# A nanobody against a cupin domain

A tryptophan, set in a strand between a glutamate and a leucine, is the most distinctive residue of this site on the target, a cupin type-2 domain-containing protein. All structures and binding effects described here are computed, and none is measured at the bench.

Target: MLMQLNGVGVANVTFEPACRNNWHIHYGEKGGGQILLVTGGRGWYQEWGKEAQVLHAGDVVAIPVGVKHWHGAAKDSWFAHIAIEVPGENTSNEWLEPVSEEEYKKLK

Starting nanobody: DVQLVESGGGLVQPGGSLRLSCAASGFTIGSRATGWFRQAPGKEREFIGSITSRIGLAFYAVSEKGRFTISRDNSKNTLYLQMNSLRPEDTAVYYCAAPRDTGPTNVKYYWGQGTLVTVSS

Numbering runs sequentially along each chain, without an antibody scheme. Changes are always in the binder, and each variant is compared with its parent, the best design so far. The starting nanobody has no reliably modelled position on the target.

## CDR2 and its neighbouring loops

The variant with S53N in CDR2 and Y109D in CDR3 is set against the parent, and its predicted binding is weaker. A small hydroxyl becomes a longer amide, and an aromatic ring becomes a short acid. Neither design is placed reliably, so contacts cannot explain the loss.

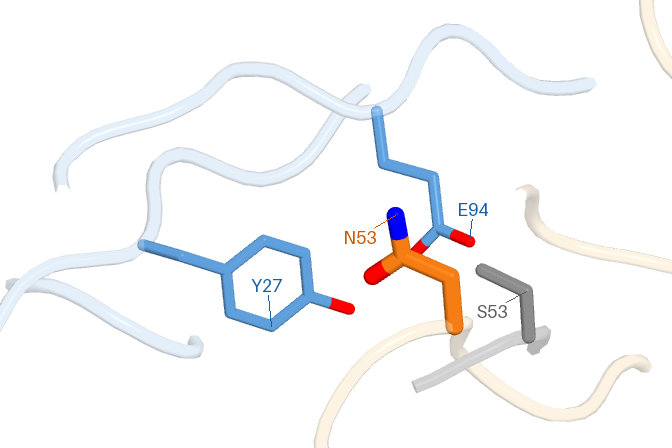
Binder change S53N near target Y27 and E94, with the old side chain in gray, the new one in orange and target residues in blue. The close-ups each come from a single predicted structure, whose polar contacts are dashed; some don't hold up in repeat predictions, and the text doesn't count them.

Were the binder to take on S53R and F59Y, both in CDR2, the expected result would be a loss of binding. Arginine brings length and positive charge, while tyrosine adds only a hydroxyl to the ring. The placement remains uncertain, leaving neither with an identifiable partner.

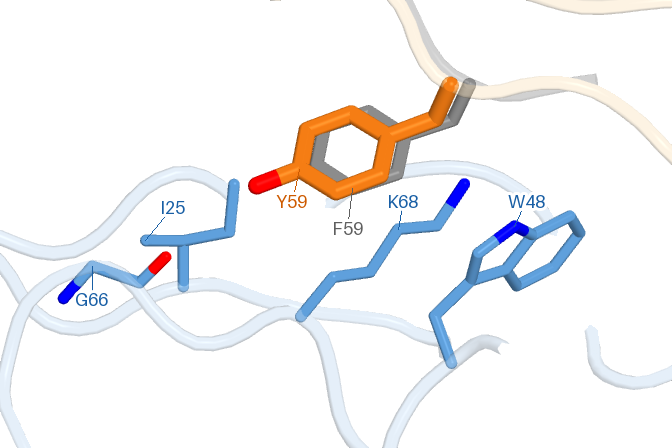
Binder change F59Y beside target I25, W48, G66 and K68.

The A33K and Y109K form is predicted to grip the target less tightly. It puts flexible, positive side chains in place of a methyl in CDR1 and a ring in CDR3. There is no dependable structure from which to read a cause.

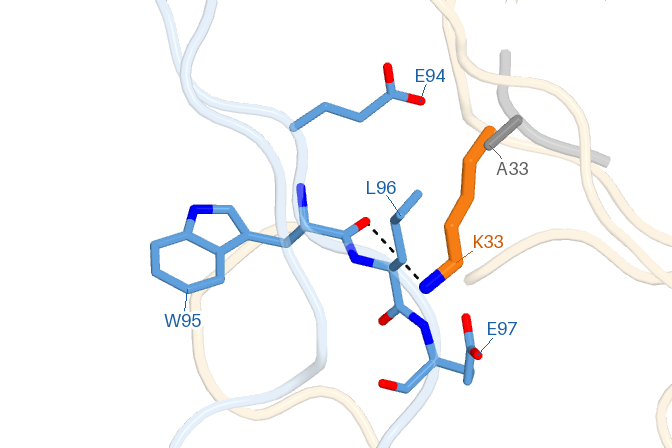
Binder change A33K with target E94, W95, L96 and E97.

Set against the parent, the R54Y and Y109K variant has inferior computed binding. In effect, a positive charge moves from CDR2 to CDR3 and a tyrosine moves the other way. The exchange does not settle the nanobody on the target.

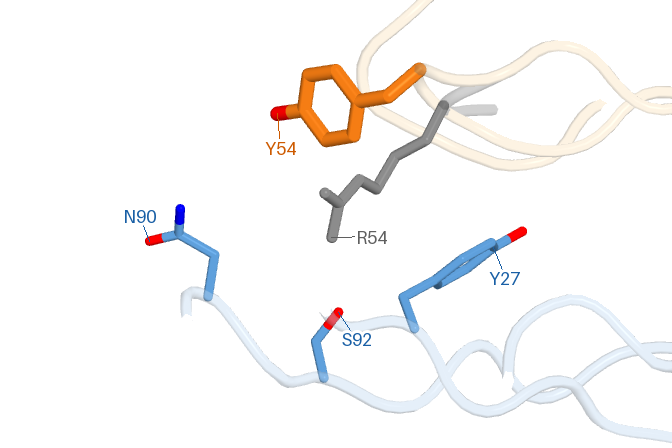
Binder change R54Y near target Y27, N90 and S92.

Taking on F59W and G103A would cost the binder some predicted binding. The CDR2 ring grows larger, and a methyl restricts the CDR3 backbone where glycine leaves it free. With the complex still ill-defined, either could be responsible.

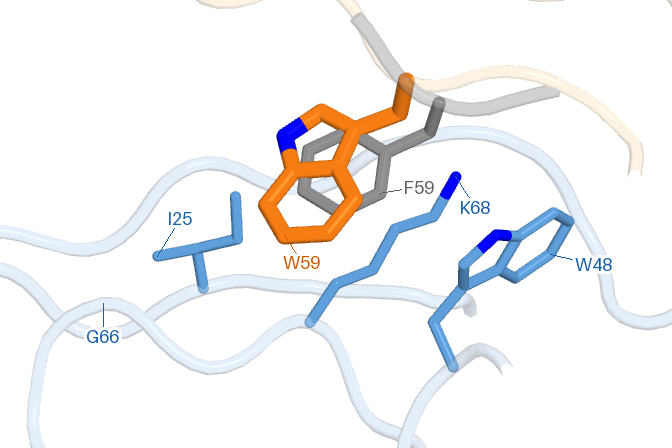
Binder change F59W among target I25, W48, G66 and K68.

The S50Y and G103L form holds the target less tightly in the model. Both changes add bulk at small residues, one in CDR2 and one in CDR3. Extra nonpolar surface helps when there is a matching surface to bury it against, and no reliable fit emerges here.

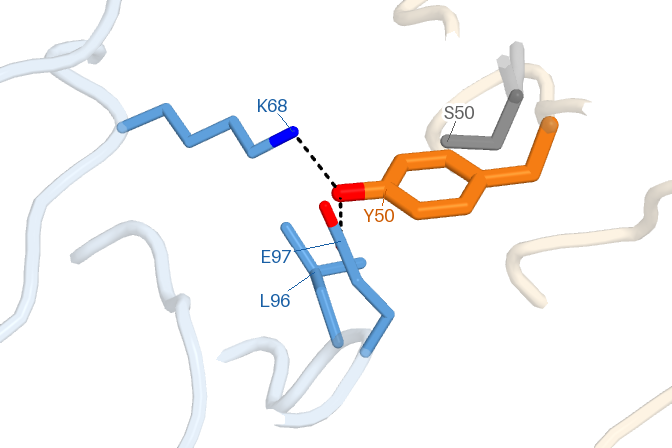
Binder change S50Y with target K68, L96 and E97.

The S53D and R54S variant is compared with the parent, and its modelled binding is poorer. Adding an acid and removing the adjacent arginine makes CDR2 more negative. Without a trustworthy placement, the loss cannot be traced to any particular target charge.

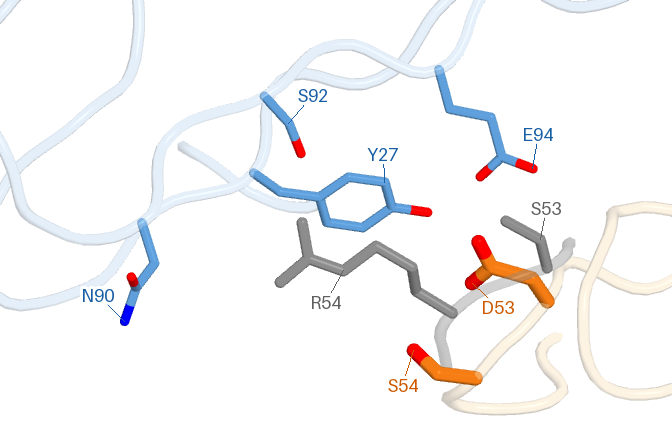
Binder changes S53D and R54S near target Y27, N90, S92 and E94.

Were the binder to adopt A33Y in CDR1 and T52H in CDR2, its predicted binding would fall. Both swap compact side chains for rings able to form hydrogen bonds, but where those rings meet the target stays unresolved.

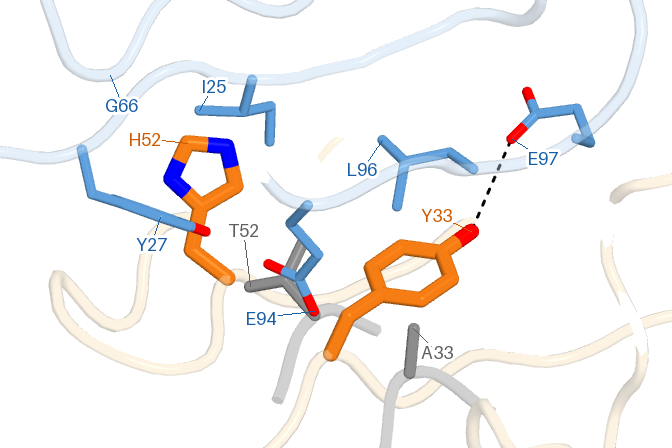
Binder changes T52H and A33Y with target I25, Y27, G66, E94, L96 and E97.

The R54K and N106L form is expected to grip about as tightly as the parent. In CDR2, K54 keeps the positive charge and grazes target S92, while L106 in CDR3 brushes target N22. Such glancing contacts probably bury too little to matter, and the starting design remains the parent.

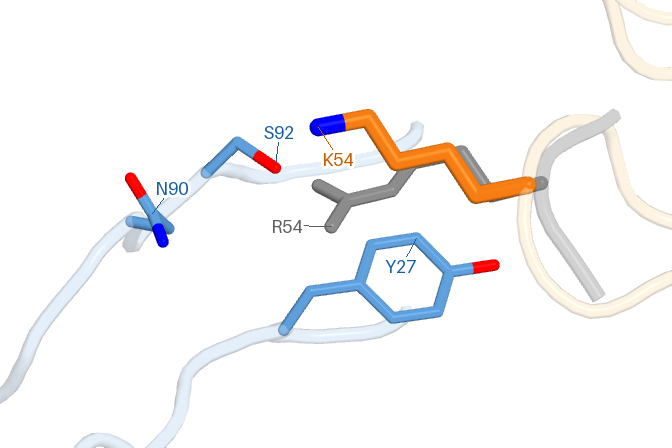
Binder change R54K beside target Y27, N90 and S92.

Against the parent, the F59V and P104L variant shows weaker predicted binding. CDR2 gives up an aromatic face, and CDR3 loses a proline that constrains its backbone. The model offers no reliable contacts to account for the result.

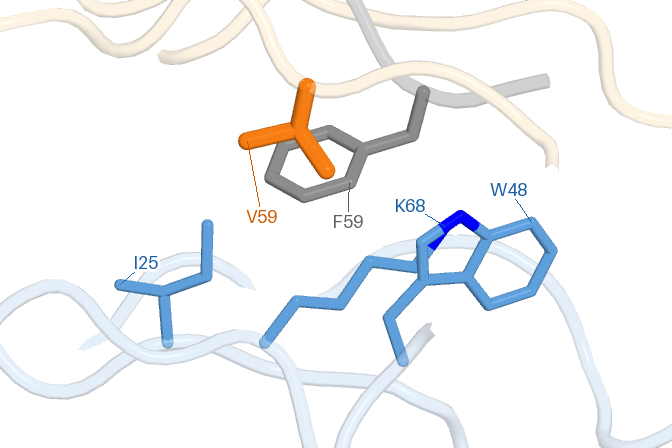
Binder change F59V near target I25, W48 and K68.

## CDR3 between the target's C19–N22 loop and W95 strand

Were the binder to take on P99I and T105W, both in CDR3, the result would be a large improvement in predicted binding. The nanobody now has a defined position, with I99 resting against target L96 and W105 lightly touching target F15, C19, R20, N21 and N22. Isoleucine suits the aliphatic leucine, and a broad indole can span several residues at once. Losing proline may also let the loop rearrange. The credit cannot be divided, and both changes pass into the new parent.

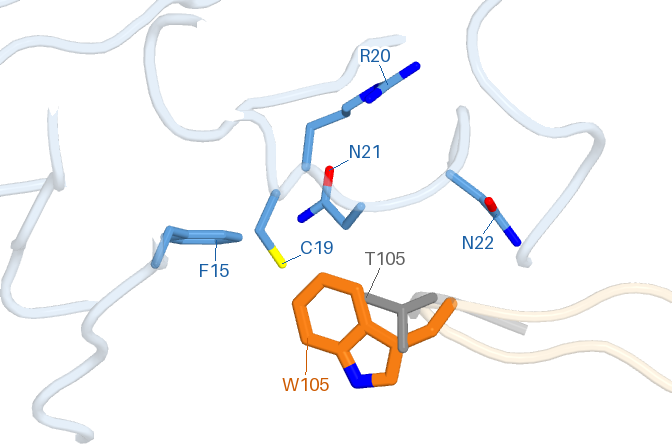
Binder change T105W with target F15, C19, R20, N21 and N22.

The T102A and K108D form is predicted to grip more tightly than this parent. In CDR3, A102 lies against target W95 as the threonine does, suggesting that a methyl is enough for that ring. Position 108 has no persistent partner as either lysine or aspartate, so these contacts do not explain the gain. Nearby, binder W105 now sits more firmly on target F15, C19, R20 and N21. Both changes are carried forward.

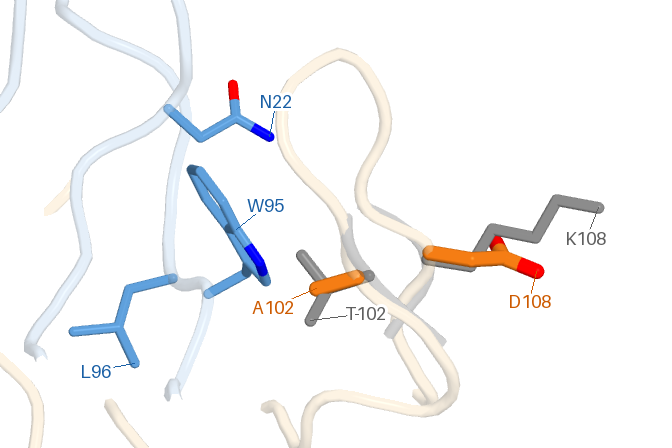
Binder changes T102A and K108D with target N22, W95 and L96.

The T52N and W105I variant is set against the updated parent, and its computed binding is far inferior. In CDR2, T52 only skims target I25, Y27, E94 and L96, whereas N52 packs against I25 and hydrogen-bonds to Y27 and E94. In CDR3, however, the tryptophan's broad packing shrinks to a faint touch of isoleucine on target R20 and N22. Losing the indole plausibly outweighs the new hydrogen bonds, though neither change is tested alone.

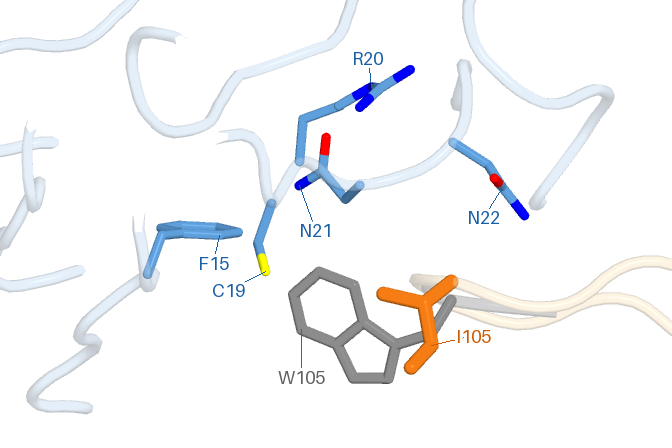
Binder change W105I beside target F15, C19, R20, N21 and N22.

## Around target E94, K68 and W48

Adopting S53A and G103F would bring a large loss of predicted binding. Binder A53 keeps the backbone hydrogen bond to target E94 but lacks the hydroxyl that also bonds to it. Binder F103 retains glycine's backbone bond to target N22. Elsewhere, binder R54 gains backbone bonds to target Y27 and E94, while binder W105 loses its packing on target C19. The missing hydroxyl and a displaced CDR3 are both plausible causes.

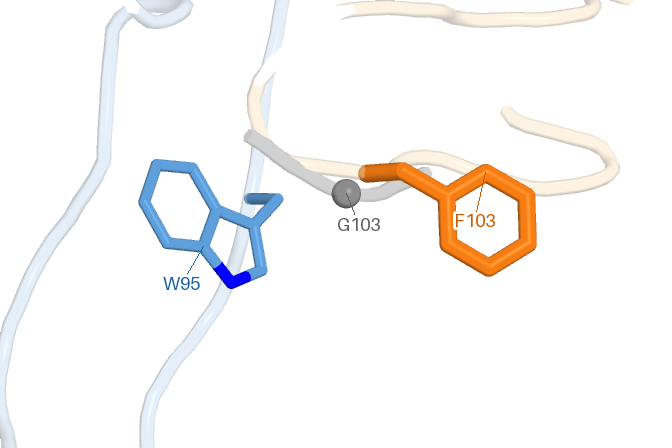
Binder change G103F next to target W95.

The S50E and Y109L form holds the target about as tightly in the model. Where S50 only grazes target K68, E50 forms a salt bridge with it and packs against target L96, but also comes close to the negative target E97. Attraction and repulsion may roughly cancel. Binder L109 gives up tyrosine's faint contact with target E97 and P98. Neither change is kept.

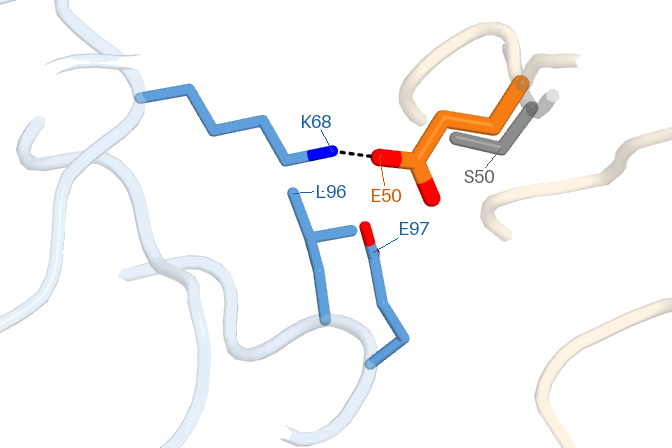
Binder change S50E among target K68, L96 and E97.

Compared with the parent, the A33Y and S53Y variant has much weaker predicted binding. Binder A33 scarcely reaches target E94 and L96, while Y33 packs against L96 and hydrogen-bonds to target K68 and E97. Binder Y53, along with T52, now presses on target E94, but both the backbone and side-chain bonds of S53 are gone. Covering a carboxylate while removing its hydrogen-bond partners is generally costly, and may be the problem here.

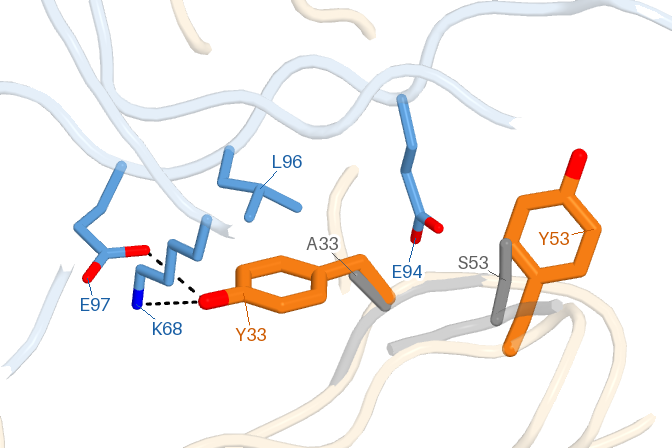
Binder changes A33Y and S53Y with target K68, E94, L96 and E97.

Were the binder to take on F59M and G103N, its modelled binding would drop sharply. Binder F59 lies against target I25, W48 and K68, and methionine keeps W48 and K68 but loses I25. A flexible chain probably fills this patch less well than a flat ring. Binder N103 preserves the backbone bond to target N22, so any cost of replacing glycine is not evident in its contacts.

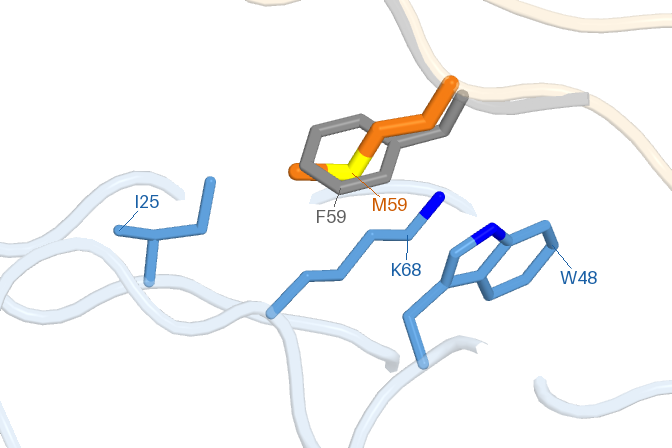
Binder change F59M beside target I25, W48 and K68.

## The CDR3 backbone at target N22

The G103I and N106D form is predicted to grip far less tightly. In the parent, both positions make backbone hydrogen bonds to target N22. Those bonds disappear, leaving I103 brushing target N22 and W95, and D106 brushing N22. Binder W105, though unchanged, loses its packing on target F15, C19 and R20. This suggests that the whole loop tip shifts, perhaps because a branched residue cannot follow the backbone path of glycine.

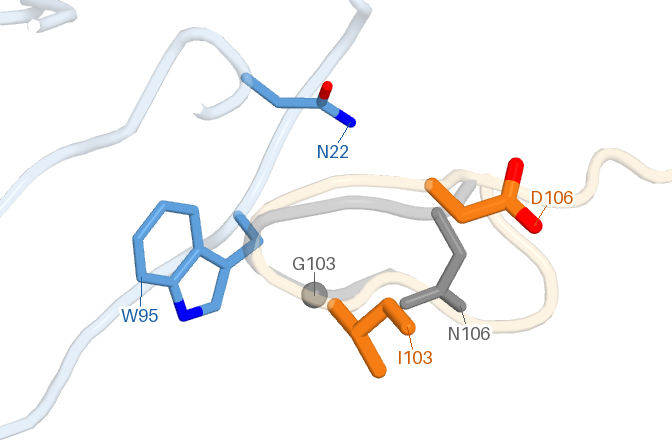
Binder changes G103I and N106D near target N22 and W95.

The F59K and P104N variant is set against the parent, and its computed binding is far poorer. The parent's F59 covers target I25, W48 and K68, while its P104 rests on target W95 and bonds backbone to backbone with target N22. The variant can no longer be placed reliably. Lysine would bring a like charge toward target K68, and asparagine lacks proline's rigid, nonpolar ring, so either could undo the fit.

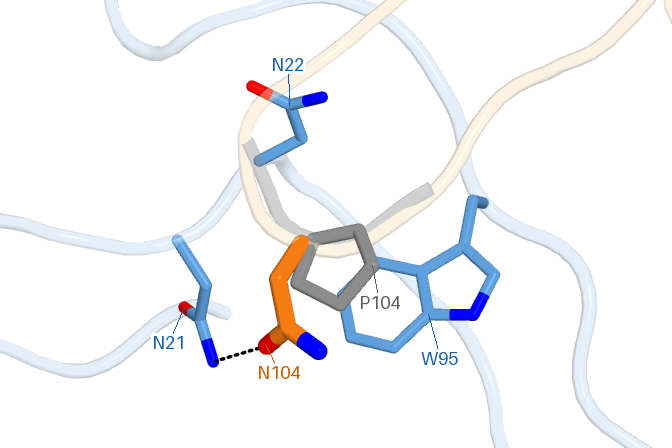
Binder change P104N with target N21, N22 and W95.

## The whole interface

The best design overall carries P99I, T102A, W105 in place of threonine (T105W), and K108D, all in CDR3. Its predicted binding is far better than that of the start, and its interface is modelled with moderate confidence.

Final nanobody: DVQLVESGGGLVQPGGSLRLSCAASGFTIGSRATGWFRQAPGKEREFIGSITSRIGLAFYAVSEKGRFTISRDNSKNTLYLQMNSLRPEDTAVYYCAAIRDAGPWNVDYYWGQGTLVTVSS

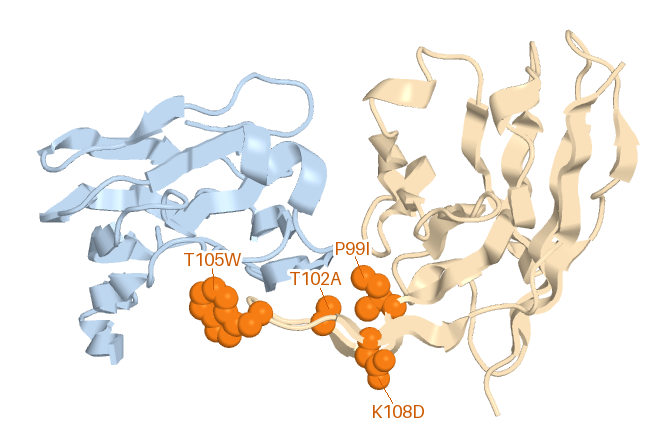
The final complex, with the target in pale blue, the binder in pale orange and side chains that differ from the start as orange spheres.

Because every variant changes two residues, preferences at single positions are inferences. In CDR3, the predictions favor a broad aromatic at 105 against target F15 and C19–N21, an aliphatic residue at 99 against target L96, and a small residue at 102 with proline at 104 against target W95. Binder G103, P104 and N106 hold target N22 through backbone hydrogen bonds, and binder V107 rests on target P98. Aspartate at 108 accompanies a predicted gain but has no steady partner.

In CDR2, the predictions favor a small hydroxyl at 53 for target E94 and phenylalanine at 59 for target I25, W48 and K68. Binder R54 lies against target Y27 and hydrogen-bonds to target S92. The framework contributes F47 against target W48 and E97, and a backbone bond from Y60 to target W48.

The predictions argue against replacing binder S53, F59 or G103, since every variant that does so fares worse, and against shrinking W105 or giving up P104. They also caution against placing an acid near target K68 without allowing for the neighbouring target E97, and against gaining new hydrogen bonds at the expense of the aromatic packing or the existing bonds to target N22 and E94.